# Reading the interface of a minibinder against a DinB-like protein

The starting design is a 78-residue minibinder that lays its second and third helices against a mostly helical surface of its target, a DinB-like domain-containing protein from Mucilaginibacter. All structures and binding outcomes here are computed predictions, and none comes from an experiment.

Target sequence: MDTPEQQITQMIDDFLIRLITTDVNWDFKPLADRWSRKEIIGHLIDSANNNLNRFVRCTYEQNFKLIYAQDEWVAAQHYQDAKVDDLLTIWRLLNRQISRVLKNYPPSLLQNTCDTGKTDVSLHTVEWLANDYVRHLEHHLRQIIDWETGDNLINY

Starting design: DLEIEPDELVLKMTAKEIRKYIMREGKEFFRRFDAHAEAEGLVGVEAFKADERGLKKLKKFTRKLMKLVREKEAAAAQ

Computed backbone of the complex, before any changes:
Amino acid sequence: MDTPEQQITQMIDDFLIRLITTDVNWDFKPLADRWSRKEIIGHLIDSANNNLNRFVRCTYEQNFKLIYAQDEWVAAQHYQDAKVDDLLTIWRLLNRQISRVLKNYPPSLLQNTCDTGKTDVSLHTVEWLANDYVRHLEHHLRQIIDWETGDNLINY
Amino acid sequence: DLEIEPDELVLKMTAKEIRKYIMREGKEFFRRFDAHAEAEGLVGVEAFKADERGLKKLKKFTRKLMKLVREKEAAAAQ
Repeated sequence: MDTPEQQITQMIDDFLIRLITTDVNWDFKPLADRWSRKEIIGHLIDSANNNLNRFVRCTYEQNFKLIYAQDEWVAAQHYQDAKVDDLLTIWRLLNRQISRVLKNYPPSLLQNTCDTGKTDVSLHTVEWLANDYVRHLEHHLRQIIDWETGDNLINY
Repeated sequence: DLEIEPDELVLKMTAKEIRKYIMREGKEFFRRFDAHAEAEGLVGVEAFKADERGLKKLKKFTRKLMKLVREKEAAAAQ
């Protein structure tokens, strides 16, 4: 089983290759209140920012609350007006930093916790958060390029 | 600088085989980025510039092979 940091790196690299071979309609909004694919990448940038914060703060702080309002974040960032290549660069580099932080994470600190509860306290370890980050990343990448489970999905 | 070029054997491959070859070779090429930066002692801005040059080369490699893929797909439809 690959570690979360290995999975993040593999997923980023595979996705970038798939993007080169796939025509993606970045700006299309299926409904006015639904994110475009460009805004989905933007949401993944926001997720990277907030989760990097969680991983770093868990090295010196316990049970702190960190949640974010994802719709408000995407709206405030104006991703729809940005150059997609700029967004992809930010997204790639933030994830490389997350991978570095997780790769070097002291094993004794993996059980430190962050509160991600919206109303009631919901404590999650760094280990759990890292695995959940991978799951969330894959979920949204599949919304941009729908692929089958496995290593060779091609979307047309 | 990192380099990537198609194997001449791709000319005998089917379109499907070339698509798999692109994914395999692209994945391997990405693995070389960190090793290249370490071997050359690249840090900060220089490492970023090397990555950007690598990405451009990967795009050229992929586009060249996709042109061949489309030609083979068109020929198979005749």

From binder helix 2, Met23 rests on target Ile17 and Arg18, Phe30 covers Asp13, Leu16 and Ile17, and Asp34 forms a salt bridge with Arg96. From helix 3, Phe48 meets target Leu93, Asp51 pairs with Arg92 and Arg96, Lys59 and Thr62 lean on Ile20, and Met66 reaches Thr21. Each trial mutates the baseline, meaning the best design so far.

## Trial 1: L55Y

Q: Binder Leu55, in helix 3, has no lasting contact with the target. What happens with a tyrosine there?

A: The prediction is about level, and the baseline stays. Tyr55 reaches target Leu16, but that added contact brings no clear benefit in this design.

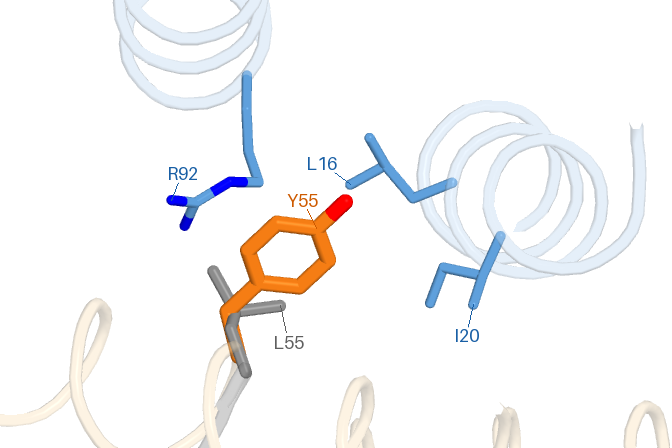
L55Y with target Leu16, Ile20 and Arg92, showing the old side chain in gray, the new one in orange and target residues in blue. Dashes in these pictures mark polar contacts in a single prediction; the text goes by what most predictions agree on, which may be fewer bonds.

## Trial 2: F33M

Q: Binder Phe33, in helix 2, only grazes target Arg92. How does a flexible methionine compare with the rigid ring?

A: It comes out ahead in the prediction, and F33M joins the baseline. Met33 itself still only grazes Arg92, but binder Phe30 now lies against that arginine, Asp34 forms a salt bridge to it, and Asp51 meets target Leu93. The benefit is probably indirect, with a more pliable side chain letting its neighbors settle.

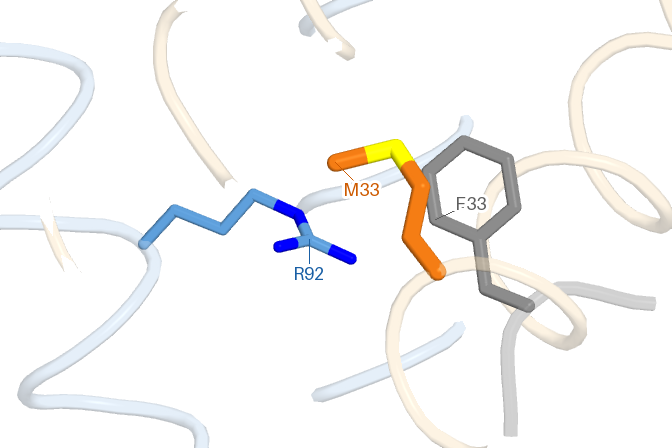
F33M beside target Arg92.

## Trial 3: D34E

Q: Binder Asp34 forms salt bridges with target Arg92 and Arg96 and rests against the latter. What if the same charge sits on a longer side chain?

A: The modelled interaction gets weaker, so Asp34 stays. Glu34 holds no consistent contact. Although binder Asp51 gains a bridge to target Arg96, binder Lys27 loses its bridge to Asp14, Phe30 leaves Arg92 and Phe48 leaves Thr89. The extra methylene seems to put the charge in the wrong place.

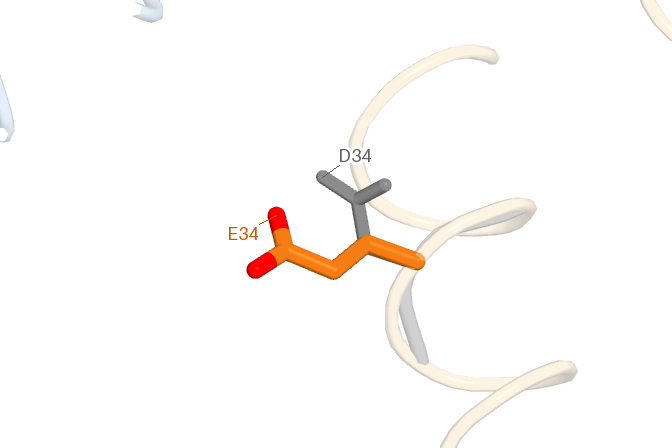
D34E, with the old binder laid onto the new pose and no target residue near enough to draw.

## Trial 4: E52Q

Q: Binder Glu52, in helix 3, sits near target Asp86, which is also negative. What does a neutral amide of similar shape do?

A: The modelled interaction gets much stronger, and E52Q is carried forward. Gln52 hydrogen-bonds to target Asp86 and Thr89 and lies against the threonine. Relief of charge repulsion is a likely cause, though this trial alone cannot separate that from the new bonds.

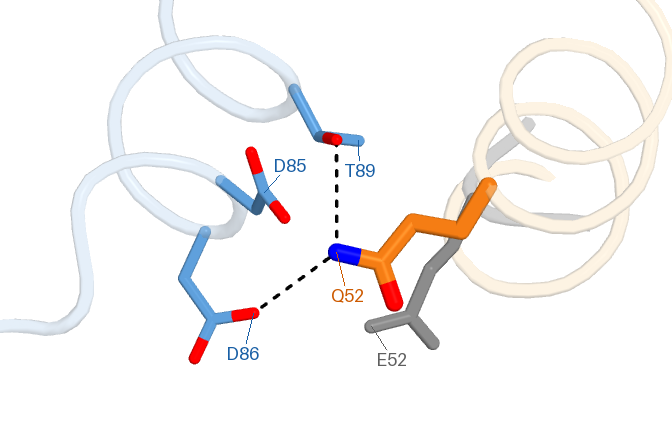
E52Q with target Asp85, Asp86 and Thr89.

## Trial 5: F48P

Q: Binder Phe48 now lies across target Asp86, Thr89 and Leu93. How does proline fare in its place?

A: It falls far behind in the prediction and is dropped. The variant has no reliable placement on the target, so its contacts cannot be read. Proline removes the broad aromatic surface and lacks the backbone NH that helices use for hydrogen bonding, and either could matter.

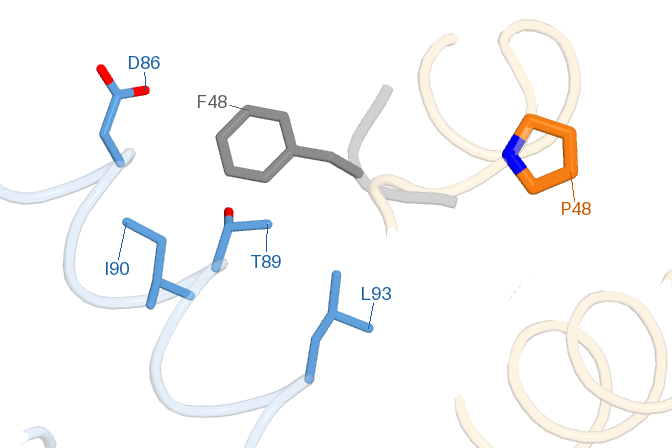
F48P laid onto the earlier design's pose, with target Asp86, Thr89, Ile90 and Leu93.

## Trial 6: D34S

Q: Binder Asp34 pairs with target Arg92 and Arg96, but also sits near the like charge of target Asp13. What is the net effect of a small, neutral serine?

A: The modelled interaction gets much weaker, and the baseline stands. Ser34 finds no stable partner, and the binder shifts. Its Asp51 gains a bridge to target Arg96 and its Leu55 meets Arg92, while Met23, Phe30 and Phe48 lose target Tyr156, Arg92 and Asp86, respectively. Taken with D34E, this suggests that both the charge and the length of aspartate matter.

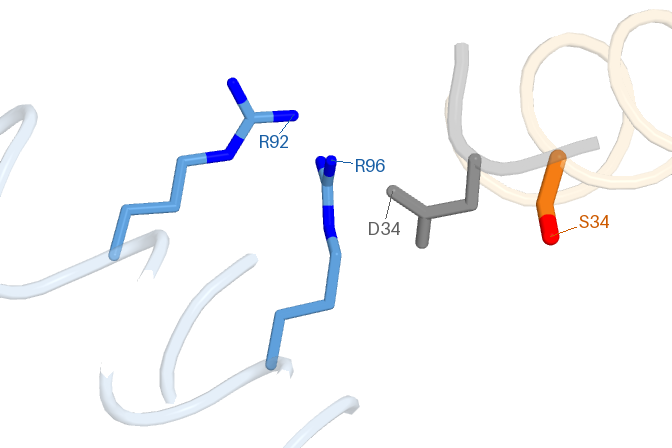
D34S with target Arg92 and Arg96.

## Trial 7: Q52S

Q: Binder Gln52 hydrogen-bonds to target Asp86 and Thr89. What follows from shortening it to serine?

A: The prediction hardly moves, and Gln52 is kept. Ser52 only brushes Thr89, binder Leu55 moves against that threonine, and binder Met23 loses target Tyr156. Since glutamine's hydrogen bonds appear dispensable, the gain from E52Q probably comes mostly from removing the negative charge.

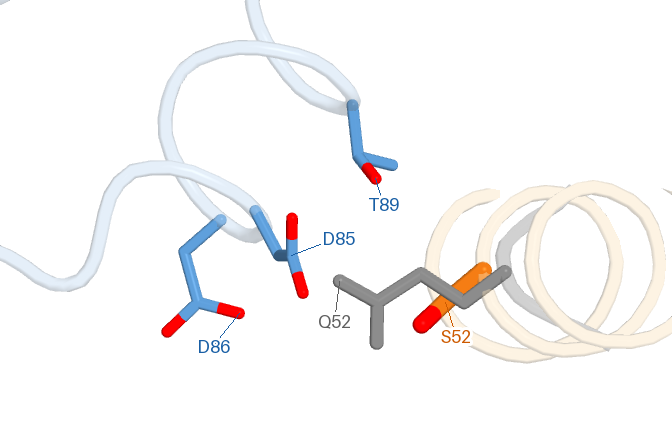
Q52S with target Asp85, Asp86 and Thr89.

## Trial 8: R19Q

Q: Binder Arg19, in helix 2, makes glancing contact with Tyr156 at the end of the target chain. Does an uncharged glutamine change things?

A: The two designs are roughly tied in the prediction, so Arg19 remains. Binder Gln19, Ile22 and Met23 all gain contact with target loop residue Leu153, while Met23 gives up Tyr156. These contacts with the target's tail may simply be interchangeable.

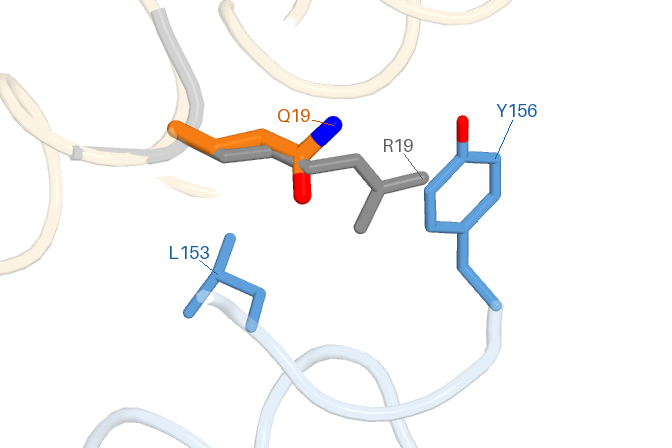
R19Q with target Leu153 and Tyr156.

## Trial 9: F48W

Q: The ring of binder Phe48 covers target Asp86, Thr89 and Leu93. What about the larger ring system of tryptophan?

A: Tryptophan comes out far behind in the prediction and is not kept. Trp48 retains Asp86 and Thr89 but trades Leu93 for Ile90, and binder Asp51 picks up Thr89. These modest changes do not explain so large a drop, though the extra bulk may fit poorly.

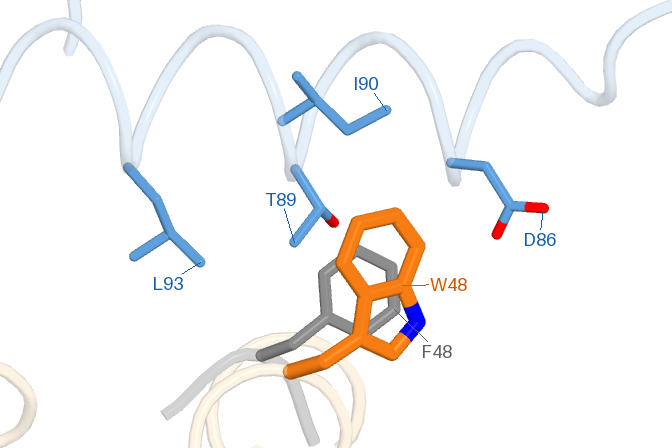
F48W with target Asp86, Thr89, Ile90 and Leu93.

## Trial 10: T62E

Q: Binder Thr62, in helix 3, leans on target Ile20. How does a longer, charged glutamate do here?

A: The result is a much weaker modelled interaction, so Thr62 stays. Glu62 touches both target Ile17 and Ile20. Elsewhere, binder Arg19 meets target Leu153, and binder Gln52 gains a hydrogen bond to the Asp85 backbone but no longer rests on Thr89. The likely cost is pressing a charge against hydrophobic side chains, which cannot replace the water it gives up.

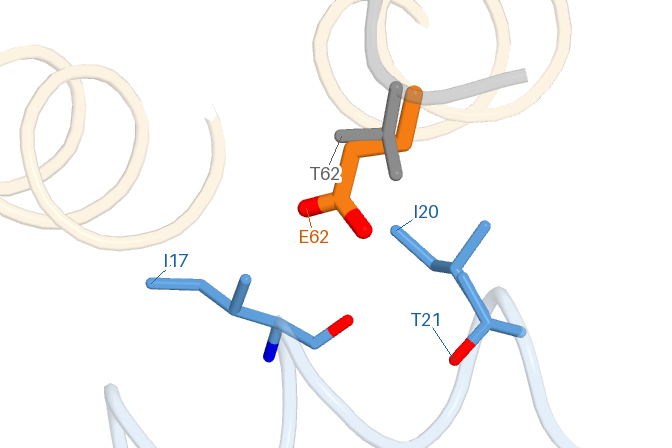
T62E with target Ile17, Ile20 and Thr21.

## Trial 11: L55Y

Q: In the present baseline, binder Leu55 just brushes target Thr89. What does tyrosine do in this setting?

A: It comes out ahead in the prediction, and L55Y enters the baseline. Tyr55 lies against target Leu16 and Ile20 and hydrogen-bonds to the Leu16 backbone. Binder Gln52 also bonds to the backbone of target Asp85, while binder Met23 loses Tyr156.

The same mutation is neutral in trial 1, and the backgrounds differ by F33M+E52Q. Those changes may seat the binder so that both ring and hydroxyl find partners, but neither can be credited separately.

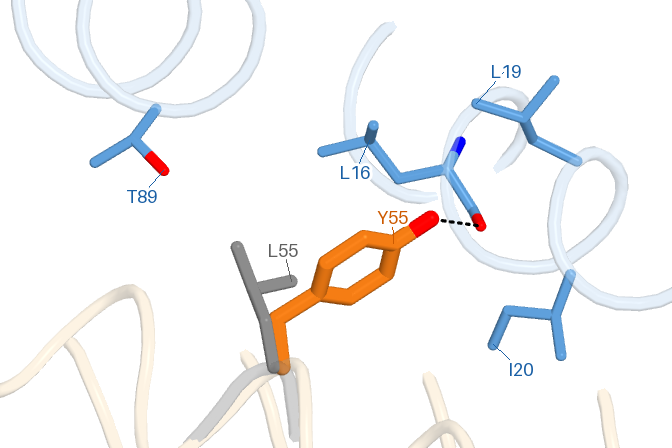
L55Y with target Leu16, Leu19, Ile20 and Thr89.

## Trial 12: G26A

Q: Binder Gly26, in helix 2, is in faint contact with target Ile17. What does adding a methyl group do?

A: The variant lands far behind in the prediction, and glycine is retained. No dependable bound arrangement emerges. Alanine usually suits a helix better than glycine does, so a plausible inference is that this helix passes too close to the target to leave room for a side chain.

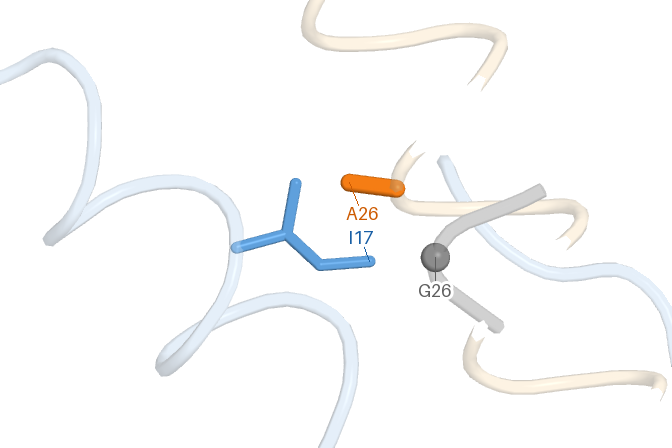
G26A beside target Ile17.

## Trial 13: R19L

Q: Binder Arg19 now skims target Leu153 and Asn155. How does a hydrophobic leucine compare?

A: The modelled interaction is essentially unchanged, as is the baseline. Leu19 settles against target Leu153 and Tyr156. With glutamine and leucine both matching arginine, closer contact between this position and the tail appears to count for little.

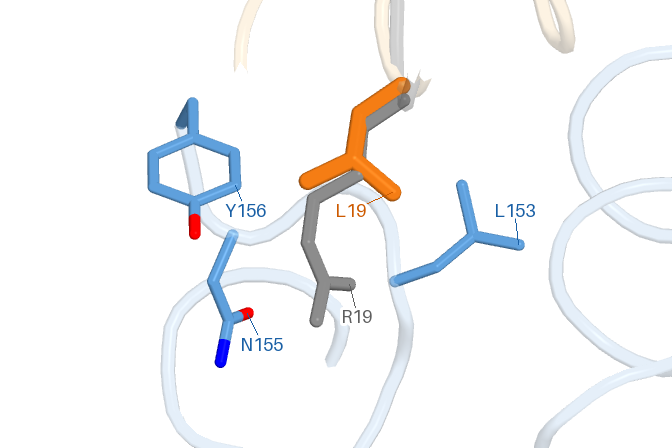
R19L with target Leu153, Asn155 and Tyr156.

## Trial 14: F48P

Q: With Tyr55 in the binder, its Phe48 rests on target Asp86, Thr89 and Ile90. What does proline do in this background?

A: Once more the modelled interaction gets far weaker, and Phe48 stays. Pro48 touches target Leu93 instead of the ring's partners, and binder Asp51 no longer lies against target Arg92. Both proline and tryptophan fare badly, which suggests a site suited to the size and shape of phenylalanine.

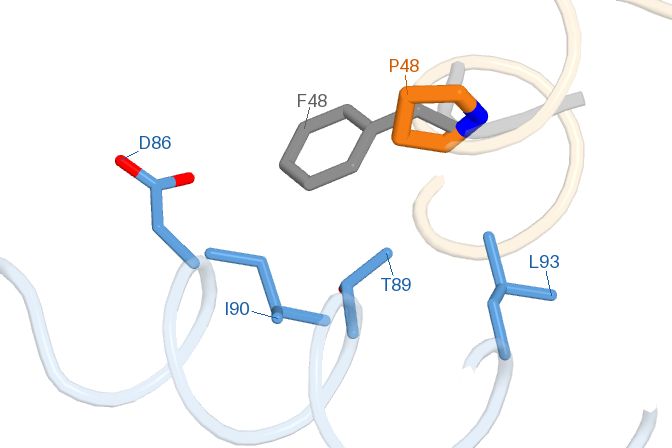
F48P with target Asp86, Thr89, Ile90 and Leu93.

## Trial 15: D51L

Q: Binder Asp51, in helix 3, sits against target Arg92 and Leu93 and forms a salt bridge with the arginine. What if leucine replaces it?

A: Leucine draws about level in the prediction, and Asp51 is kept. Leu51 nestles against target Thr89, Arg92 and Leu93, and binder Arg19 reaches target Asn152. Added nonpolar contact may make up for the lost salt bridge.

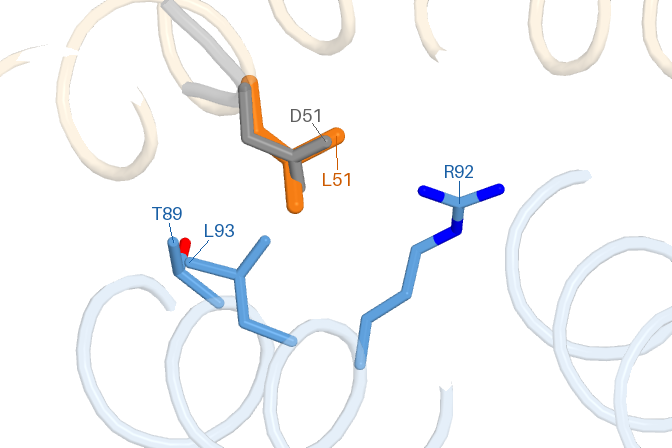
D51L with target Thr89, Arg92 and Leu93.

## Trial 16: D51E

Q: Binder Asp51 again starts out touching target Leu93 and paired with Arg92. What does lengthening it to glutamate do?

A: There is no clear change in the prediction, so the baseline holds. Glu51 bridges to target Arg92 and Arg96 and contacts Thr89, Arg92 and Leu93, while binder Gln52 loses its bond to the Asp85 backbone. Aspartate, leucine and glutamate perform alike, so charge does not seem decisive here.

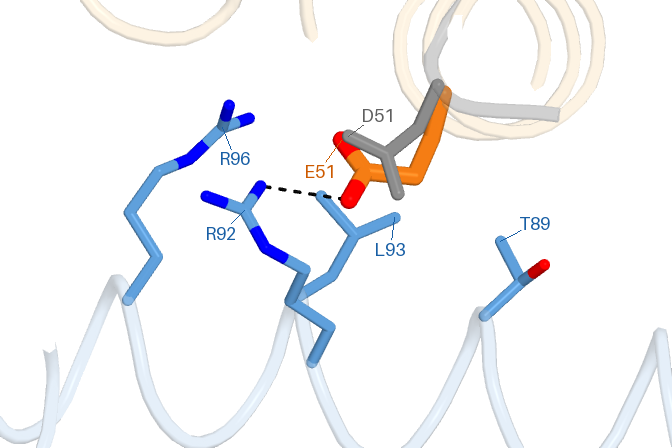
D51E with target Thr89, Arg92, Leu93 and Arg96.

## What the predictions favor

The best design overall carries F33M+E52Q+L55Y and comes out far ahead of the start in the prediction, with a confidently modelled interface.

Final design: DLEIEPDELVLKMTAKEIRKYIMREGKEFFRRMDAHAEAEGLVGVEAFKADQRGYKKLKKFTRKLMKLVREKEAAAAQ

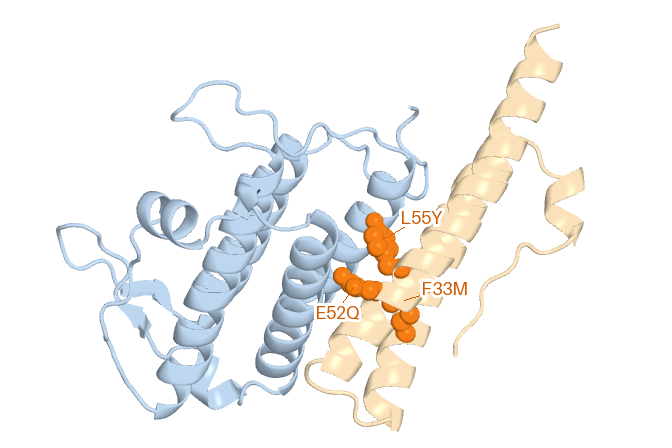
The whole final complex, with the target in pale blue, the binder in pale orange and the side chains of F33M+E52Q+L55Y as orange spheres.

Along the target stretch from Asp13 to Thr21, the predictions favor largely nonpolar contact. Binder Tyr55 adds a ring and a backbone hydrogen bond there, though it helps only in the later background. Uncharged Thr62 and tiny Gly26 are strongly preferred to glutamate and alanine, respectively. Binder Met23, Lys27, Phe30, Leu58, Lys59 and Met66 also cover this stretch, but no trial tests them.

Along the target stretch from Asp85 to Arg96, the predictions favor a short acid at binder position 34 facing the arginines, phenylalanine at 48, and a neutral polar residue such as glutamine or serine at 52. Methionine is preferred to phenylalanine at 33, apparently through its neighbors, while positions 19 and 51 tolerate varied chemistry.

The binder changes to avoid, according to the predictions, are negative charge at 52 or 62, added bulk at 26, proline or tryptophan at 48, and lengthening or neutralizing Asp34.